Student: The target is the DUF4783 domain-containing protein from Ignavibacteria. The binder, an 82-residue minibinder, covers one face of its strands and some neighbouring loops. Here are the two chains.

Target sequence: MLKKILLTVLTFIFMVNTPLAQDSKDREAQKLFIKIEEGLTSGSVDKFSNYFSGRNYISLSNGTSGYFSSNQSYYVIKDYLSVFQPISFKFTNIVIDSGNPFAAGSLKFNNKGIRGTATVFVTLNFSDNEWRISQITISQY

Starting design: MSEELVLEFIEKLLEKLQKLFEKYEESDDFDDEKIEEDLEQIFSDIMPEFYHKSGGNSKELKEFWKKKQKIKKEAEEIIKNR

Here is the predicted structure of the unmutated complex.
Amino acid sequence: MLKKILLTVLTFIFMVNTPLAQDSKDREAQKLFIKIEEGLTSGSVDKFSNYFSGRNYISLSNGTSGYFSSNQSYYVIKDYLSVFQPISFKFTNIVIDSGNPFAAGSLKFNNKGIRGTATVFVTLNFSDNEWRISQITISQY
Amino acid sequence: MSEELVLEFIEKLLEKLQKLFEKYEESDDFDDEKIEEDLEQIFSDIMPEFYHKSGGNSKELKEFWKKKQKIKKEAEEIIKNR
């Protein structure tokens, strides 16, 4: 089983290029990333909480990780931002491809007078004719 | 230039996958839900690390993301078909 798994994983590395973006669908994904950026900048999960999927993978620098419902995701992110209070945030990379758009950036935060930075990575999934948040990862290095 | 970082992280990813599958091979008491969560942790948590090491280089990030997604799909198929 291990040799078969390793061999299978190694054989698919050779795939190609250039997605064609659907113009309207891509604009909606970008609008959602902007809303997330605004919410992370202001420390307000309310700016984007309506866009959580029914099941999200969340992994945070405070040790919280796993799958969460939309309602759980709201409170998990709200609690995180109440402790890691944003000073500034901007997505430095927004990548919209044919599958799962993602965006990444650095969060500068204040945690009870101690300043730090964390890397934020957000992925979207298209479901029920709209973009939804499917993953949020926040990690310190 | 930047292809060495992508290859380094592909190797890191494959090593994590190998360790995960060895873990499940040693035990029959893990269910599909736990395996799915462990897979998601590996594939999701590696992205902020790559972003950090690459300095947010867009070409490297897109290249690694594409290869990572292909590896993820293959790993999911292996689990599904076991």
């Amino acid at each position: 089983m291990l040799k078969k798994i390793l061999l299978t994983v190694l054989t698919f590395i050779f795939m190609v290029n250039t997605p064609l973006a659907q113009d309207s669908k891509d604009r909606e994904a970008q609008k959602l990333f902007i809303k997330i950026e605004e919410g992370l900048t202001s420390g307000s999960v309310d700016k984007f909480s309506n866009y959580f999927s029914g099941r999200n993978y969340i992994s945070l620098s405070n040790g919280t990780s796993g799958y969460f419902s939309s309602n759980q995701s709201y409170y998990v992110i709200k609690d995180y931002l109440s402790v890691f209070q944003p000073i500034s945030f901007k997505f430095t990379n927004i990548v919209i491809d044919s599958g799962n758009p993602f965006a990444a950036g650095s969060l500068k935060f204040n945690n009870k007078g101690i300043r730090g930075t964390a890397t934020v990575f957000v992925t979207l999934n298209f479901s029920d004719n709209e973009w939804r948040i499917s993953q949020i990862t926040i990690s310190q290095y | 230039m930047s292809e060495e970082l992508v290859l380094e992280f592909i190797e890191k990813l494959l090593e994590k996958l190998q360790k995960l599958f060895e873990k499940y091979e040693e035990s029959d008491d893990f269910d599909d839900e736990k395996i799915e969560e462990d897979l998601e942790q590996i594939f999701s948590d590696i992205m902020p690390e790559f972003y950090h090491k690459s300095g947010g280089n867009s070409k490297e990030l897109k290249e690694f993301w594409k290869k990572k997604q292909k590896i993820k799909k293959e790993a999911e198929e292996i689990i599904k078909n076991r």

What does that surface offer a binder?

Tutor: A mixture. Target residues F102 and F121 are greasy and aromatic; Y57, Y67 and Y141 add rings with hydroxyls; T92, N93, T119, Q135 and T137 can hydrogen-bond; R55 is positive and D97 negative. Most of the starting design's contacts come from its helix 2, where E36 forms a salt bridge with R55, E40 meets Y57, Y67 and Q135, and Y51 hydrogen-bonds to T92. On helix 3, W65 lies against N100, F102, F121 and T123. Nobody has measured binding here: the structures and the outcomes are both a prediction model's output.

Student: Predict the consequence of W65F with K66E, both on helix 3, for target engagement.

Tutor: Probably stronger engagement, so both mutations carry forward in the best design so far. F65 keeps N100 and F102 but gives up F121 and T123, while E66 only grazes D97 and S98. Nearby, binder residues Y51 and L61 now touch F121, and H52 hydrogen-bonds to T119. S44 and D45 each lose a hydrogen bond. Perhaps the smaller ring leaves room for its neighbours at F121.

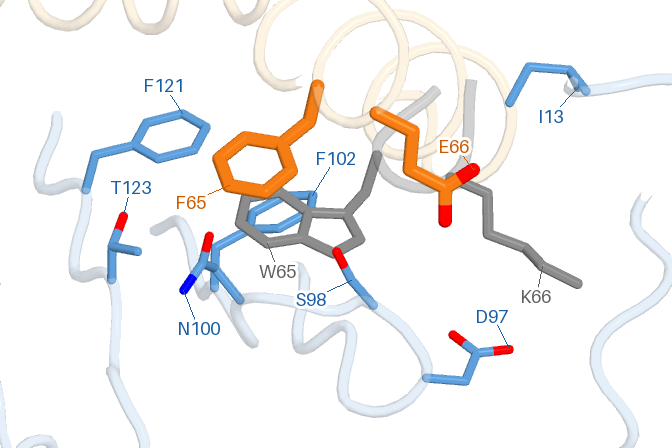
W65F and K66E near target residues D97, N100, F102 and F121, with the old side chains gray, the new ones orange and the target's residues blue. Dashes in these pictures mark polar contacts in a single prediction; a bond that most other predictions lack is treated as absent in the text.

Student: Does P48S with E49D, on helix 2, leave the target bound more firmly than the best design so far does?

Tutor: No, just as firmly, by the prediction, so the best design so far stands. P48 touches T119, S139 and Y141; S48 keeps only S139, through a hydrogen bond. D49 has a weaker hold on Y141 than E49 had. Binder residue Q41 gains hydrogen bonds to Y57 and S59, which may offset the thinner contact.

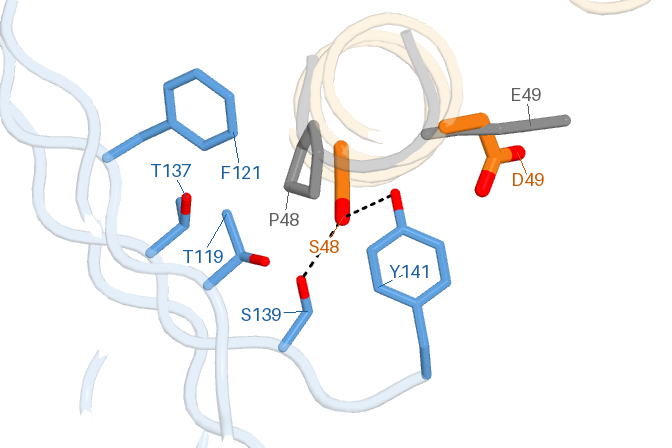
P48S and E49D beside target residues T119, S139 and Y141.

Student: If F30I, E36K and E40M were adopted together, would they be worth keeping?

Tutor: No, predicted binding declines sharply, and the best design so far is unchanged. The model no longer places this binder reliably, so there are no new contacts to read. Before, E36 paired with R55 and E40 met Y57, Y67 and Q135; F30, in a loop, had no steady target contact. A likely problem is E36K, which sets a positive charge near the positive R55, but the three mutations aren't separated.

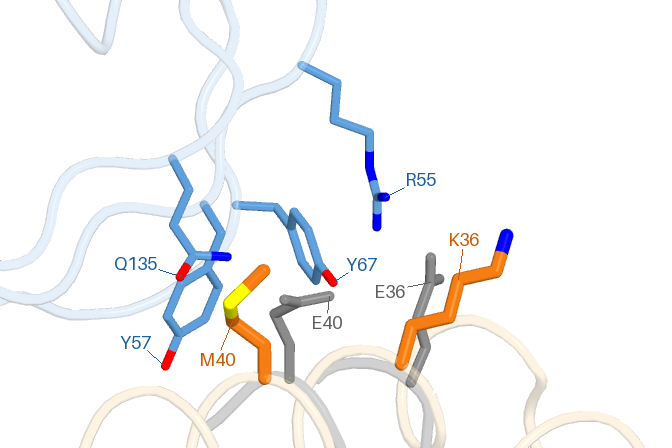
E36K and E40M laid onto the earlier design's pose, near target residues R55, Y57, Y67 and Q135.

Student: Should E40T, M47R and K67M be avoided?

Tutor: Yes, predicted binding drops a long way, and none is carried forward. Again the binder has no dependable placement. M47, on helix 2, had been lying against F121, and E40 against the two tyrosines; K67, on helix 3, had no steady target contact. Arginine's charge probably suits greasy F121 poorly, though the shorter T40 could also contribute.

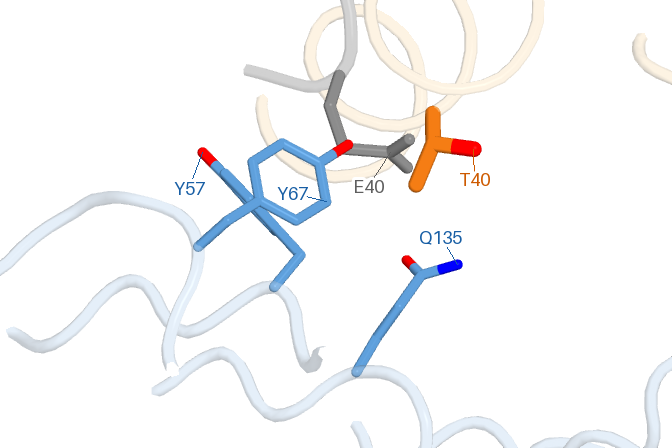
E40T near target residues Y57, Y67 and Q135.

Student: Is it true that E33D, E40A and Q41N would leave binding to the target unaffected?

Tutor: No, binding would drop, according to the prediction, and the best design so far remains. A40 still touches Y57 and Y67 but loses the hydrogen bonds to Y67 and Q135. N41 gains hydrogen bonds to Y57 and S65, while D33 loses a faint contact with R55. Elsewhere E37, P48 and H52 each lose a contact. Alanine's small side chain may simply offer too little here.

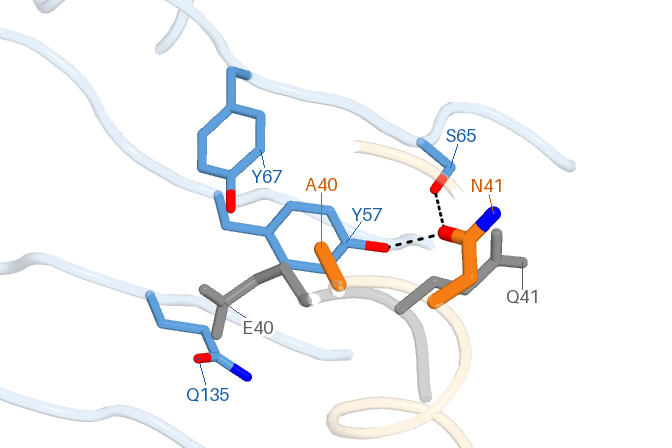
E40A and Q41N beside target residues Y57, S65, Y67 and Q135.

Student: Any binding benefit from L14E with E40M?

Tutor: No benefit, no harm, as predicted; the best design so far stays. Position 14, on helix 1, has no steady target contact either way. M40 gives up E40's hydrogen bonds yet still covers Y57 and Y67, plausibly because methionine is long and greasy. Q41 and S44 also gain hydrogen bonds. So E40M alone is an unlikely cause of the earlier failure alongside E36K.

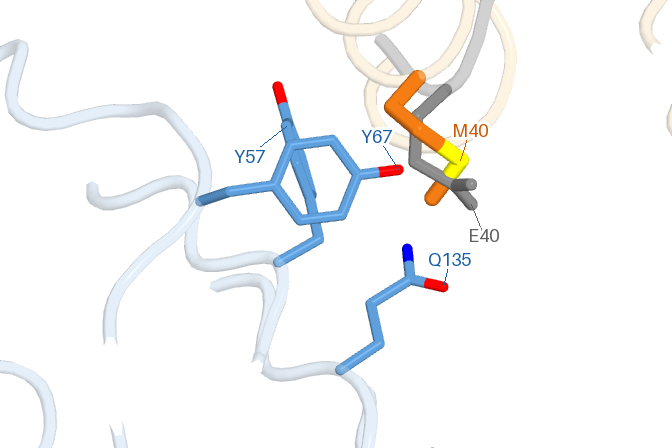
E40M against target residues Y57, Y67 and Q135.

Student: Predict the consequence of E37D with K62M for target engagement.

Tutor: Probably much weaker engagement, and the best design so far is kept. The model can't settle on a placement. Previously E37, on helix 2, touched Y67, and K62, on helix 3, lay along V95 and D97. Methionine removes a positive charge that suits the acidic D97, a plausible reason, but E37D may share the blame.

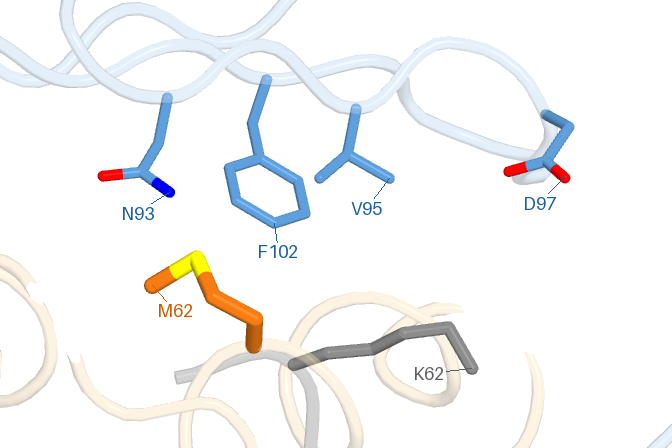
K62M near target residues N93, V95, D97 and F102.

Student: Would F43G, M47F and P48I, all on helix 2, leave the target bound more firmly than the best design so far does?

Tutor: Yes, more firmly, in the prediction, and all three carry forward. F47 keeps F121 and adds F102; I48 keeps T119, S139 and Y141 and adds T137. Position 43 has no steady target contact before or after. E37 also reaches G66, and Q41 hydrogen-bonds to Y57 and S59, while E40 loses its bond to Q135. The larger greasy contact at 47 and 48 is a likely reason, though F43G can't be ruled out.

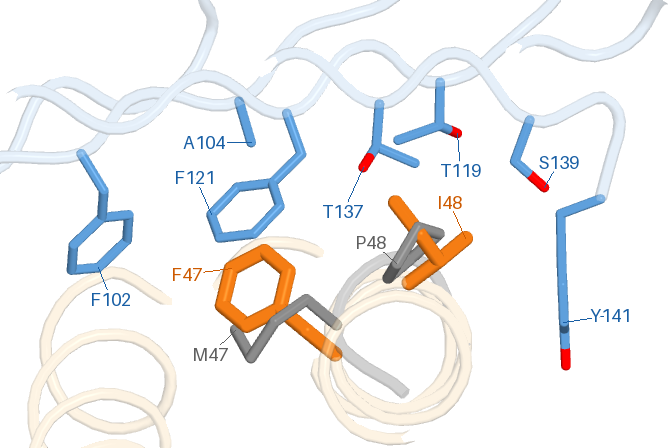
M47F and P48I among target residues F102, T119, F121, T137 and Y141.

Student: If E37R, E40F and E66L were adopted, would they be worth keeping for binding purposes?

Tutor: No, the model expects binding to decline greatly, and the best design so far holds. Yet many contacts survive: R37 keeps G66 but loses Y67, F40 covers both Y57 and Y67, and L66 rests on S98. Q41 gains a hydrogen bond to S65, and Q69 loses one to N100. These contacts don't explain so large a fall.

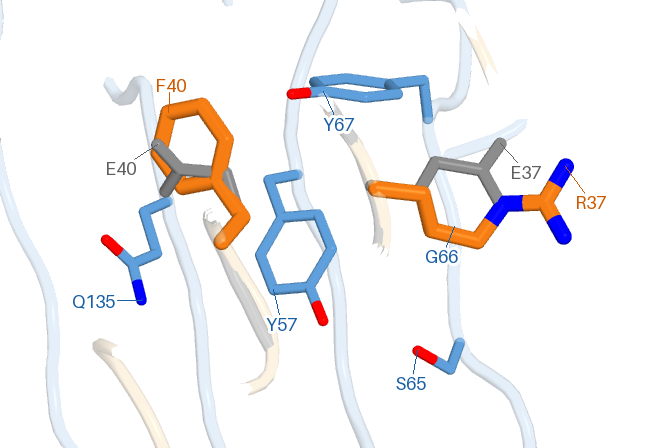
E37R and E40F near target residues Y57, G66, Y67 and Q135.

Student: Should Y51K and H52M, near the end of helix 2, be avoided?

Tutor: Yes, predicted binding drops steeply, and neither is kept. The placement becomes unreliable. Y51 had hydrogen-bonded to T92 and covered A104 and T119; H52 had hydrogen-bonded to T119 and touched Y141. Lysine replaces a ring with a flexible charge, and methionine is a poor substitute for histidine's polar ring, so both probably suit this patch badly.

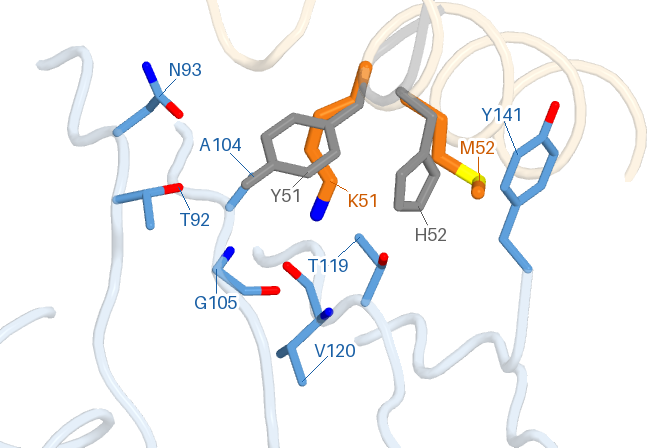
Y51K and H52M laid onto the earlier design's pose, near target residues T92, A104, T119 and Y141.

Student: Is it true that E40Y, Q41Y and H52Y would leave binding to the target unaffected?

Tutor: No, binding would drop heavily, the model predicts, so the best design so far is unchanged. The binder again lacks a trustworthy placement. E40 had touched Y57, Q41 had hydrogen-bonded to Y57 and S59, and H52 had served T119 and Y141. Three bulky rings at once may crowd the interface, but which one matters most is unknown.

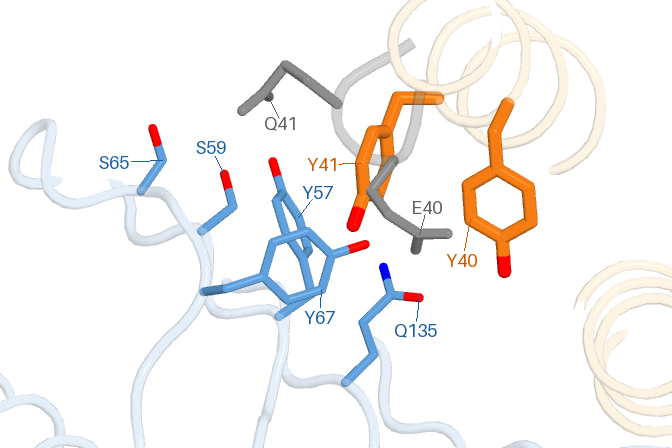
E40Y and Q41Y laid onto the earlier design's pose, near target residues Y57, S59, Y67 and Q135.

Student: Any binding benefit from E40M with S58T?

Tutor: Yes, a predicted benefit, and both mutations join the best design so far. M40 covers Y57, Y67 and Q135, where E40 had touched only Y57. T58, at helix 3, keeps the hydrogen bond to N93 that S58 made. The wider greasy contact at 40 is the visible change and a reasonable explanation, although S58T could also help.

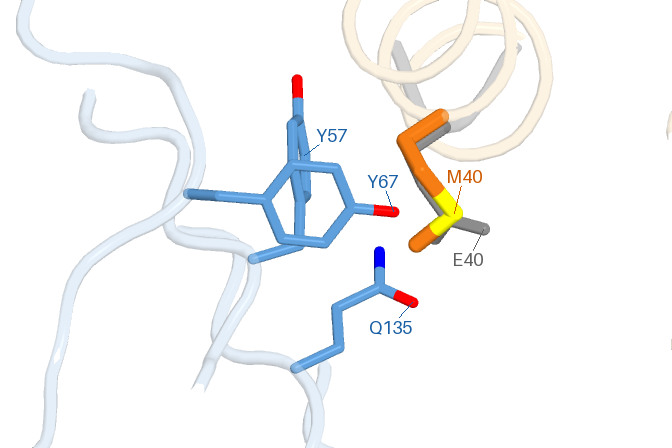
E40M over target residues Y57, Y67 and Q135.

Student: Predict the consequence of E49M, H52V and T58L for target engagement.

Tutor: Probably far weaker engagement; the best design so far stays. No reliable placement emerges. E49 had touched Y141, H52 had hydrogen-bonded to T119, and T58 to N93. Valine and leucine can't make side-chain hydrogen bonds, which may leave T119 and N93 unsatisfied.

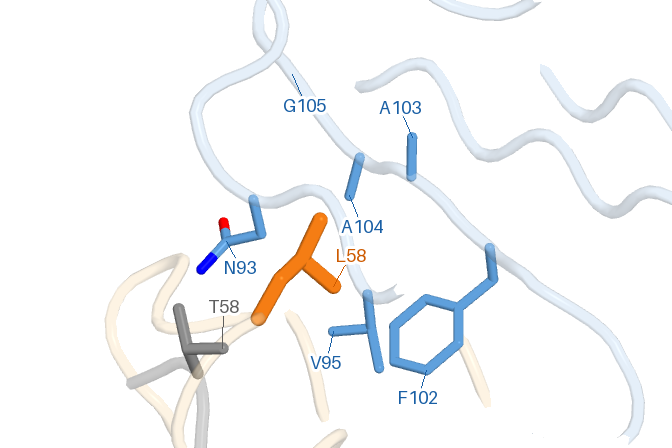
T58L laid onto the earlier design's pose, near target residues N93, V95 and F102.

Student: Does E33I with K80E leave the target bound more firmly than the best design so far does?

Tutor: No, just as firmly, by the prediction, and neither is carried forward. E33, on helix 2, only brushed R55, and I33 has no steady contact. Position 80, on helix 3, never touches the target. E37 gains a hydrogen bond to the backbone of Y67. With so little contact at stake, a flat result is unsurprising.

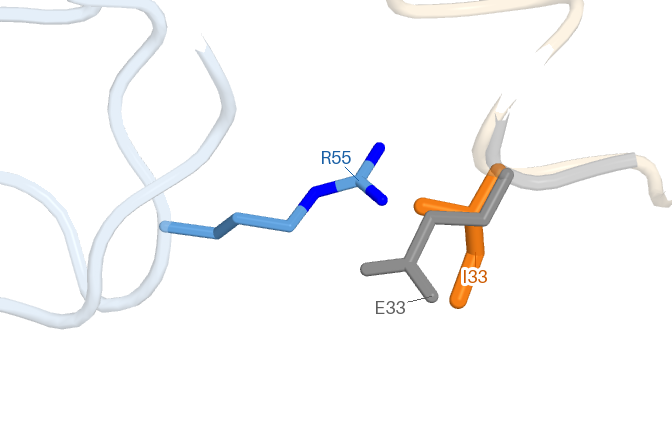
E33I near target residue R55.

Student: If Y51L and F65L were adopted, would they be worth keeping?

Tutor: No, predicted binding declines severely, and the best design so far remains. L51 keeps A104 but loses T119 and the hydrogen bond to T92. L65 keeps F102 and F121 but loses N100 and T123. F47 also lets go of F102, and Q69 of N100. Leucine has neither ring nor hydroxyl, which probably matters, though the two positions aren't separated.

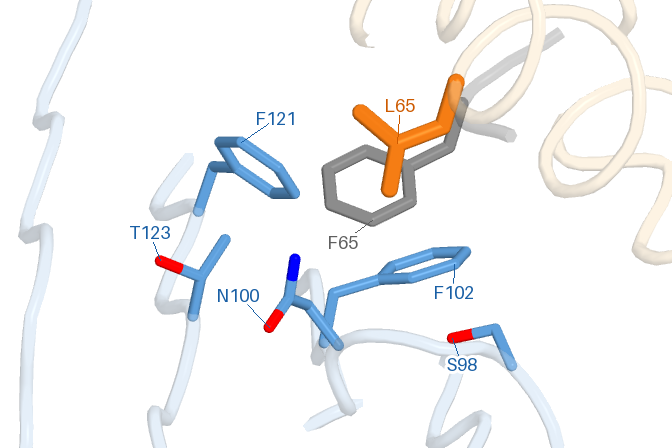
F65L beside target residues N100, F102, F121 and T123.

Student: Should Q41K, F47I and L61A be avoided?

Tutor: Yes, predicted binding drops far, and none is kept. K41 loses its hydrogen bonds to Y57 and S59, I47 keeps F121 but not F102, and A61, on helix 3, keeps F102 but not N93. Q69 loses N100 as well. Smaller side chains at 47 and 61 likely leave the greasy centre less well filled.

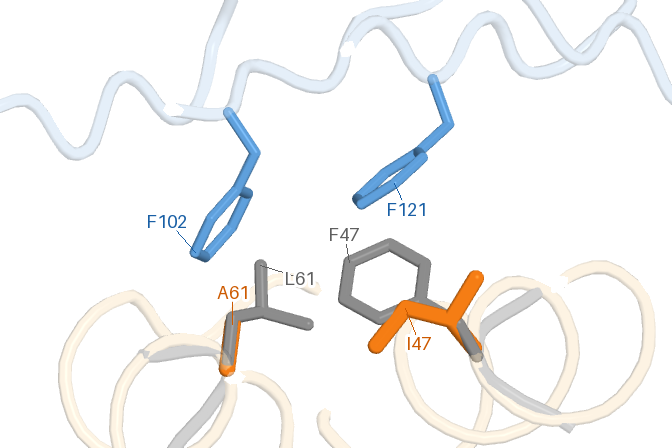
F47I and L61A at target residues F102 and F121, with the old binder laid onto the new pose.

Student: Is it true that F21L with N57D would leave binding to the target unaffected?

Tutor: Yes, essentially unaffected, the model predicts, so the best design so far stands. Position 21, on helix 1, has no steady target contact, and position 57, in a loop, just skims N93 with either residue. E36 gains contact with Y67. Both sites probably lie too far from the main contacts to matter much.

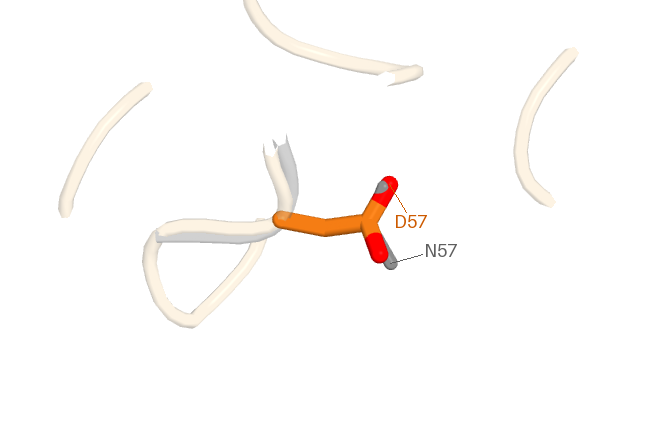
N57D with the old binder laid onto the new pose, where no target residue is close enough to be drawn.

Student: Any binding benefit from Y51H, L61F and Q69D?

Tutor: None. It's a serious predicted liability, and the best design so far is unchanged. The placement can't be trusted. Y51 had served T92, A104 and T119, L61 had covered N93 and F102, and Q69 had hydrogen-bonded to N100. Histidine is smaller than tyrosine and lacks its hydroxyl, a possible reason, but the other two mutations may contribute.

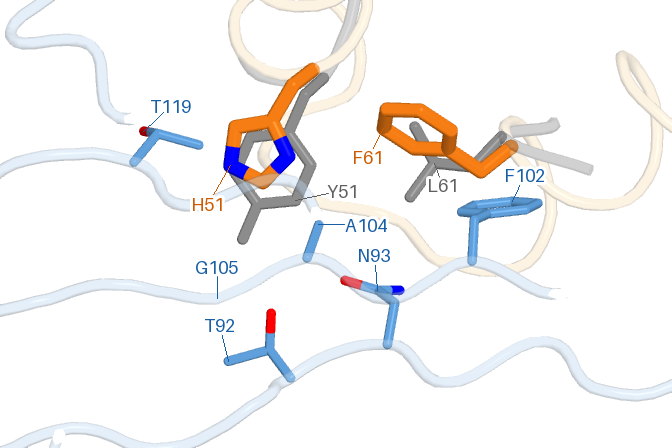
Y51H and L61F laid onto the earlier design's pose, near target residues T92, N93, F102 and T119.

Student: So which design finishes as the overall best?

Tutor: The one carrying W65F, K66E, F43G, M47F, P48I, E40M and S58T, predicted to be far better than the starting design.

Final design: MSEELVLEFIEKLLEKLQKLFEKYEESDDFDDEKIEEDLMQIGSDIFIEFYHKSGGNTKELKEFFEKKQKIKKEAEEIIKNR

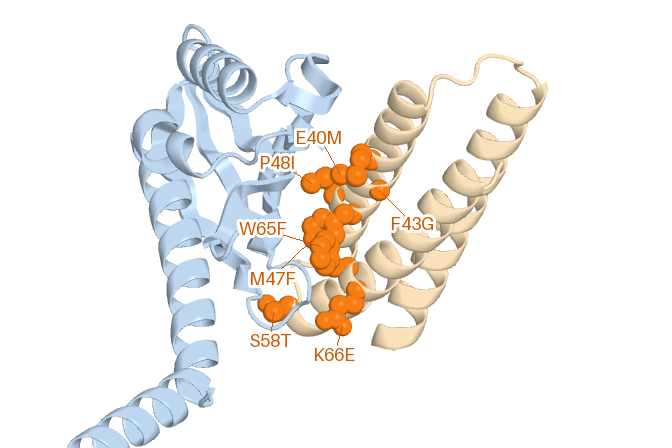
The whole final complex, with the target pale blue, the binder pale orange and the side chains that differ from the start shown as orange spheres.

Student: What does this target want from a binder?

Tutor: The predictions favor a greasy, partly aromatic centre ringed by well-placed polar groups. For F102 and F121, they favor phenylalanine at binder positions 47 and 65 and leucine at 61. Isoleucine at 48 suits the patch around T137 and Y141, though serine there was tolerated in place of proline. At 40, a long, greasy methionine suits Y57 and Y67; alanine, threonine and the bulky rings all appeared in weaker designs.

Around that centre, they favor Y51 for T92, H52 for T119 and Q41 for Y57 and S59. Every replacement tried at these three came in a weaker design. A small hydroxyl residue at 58 suits N93, K62 suits acidic D97, and E36 suits R55.

What to avoid, by the same predictions, is a positive charge beside R55 or F121, or greasy residues where N93 and T119 have hydrogen-bonding partners. Positions 14, 21, 33, 57 and 80 look more forgiving. Keep some doubt throughout: mutations always came in groups, so no single one has a proven effect, even within the model.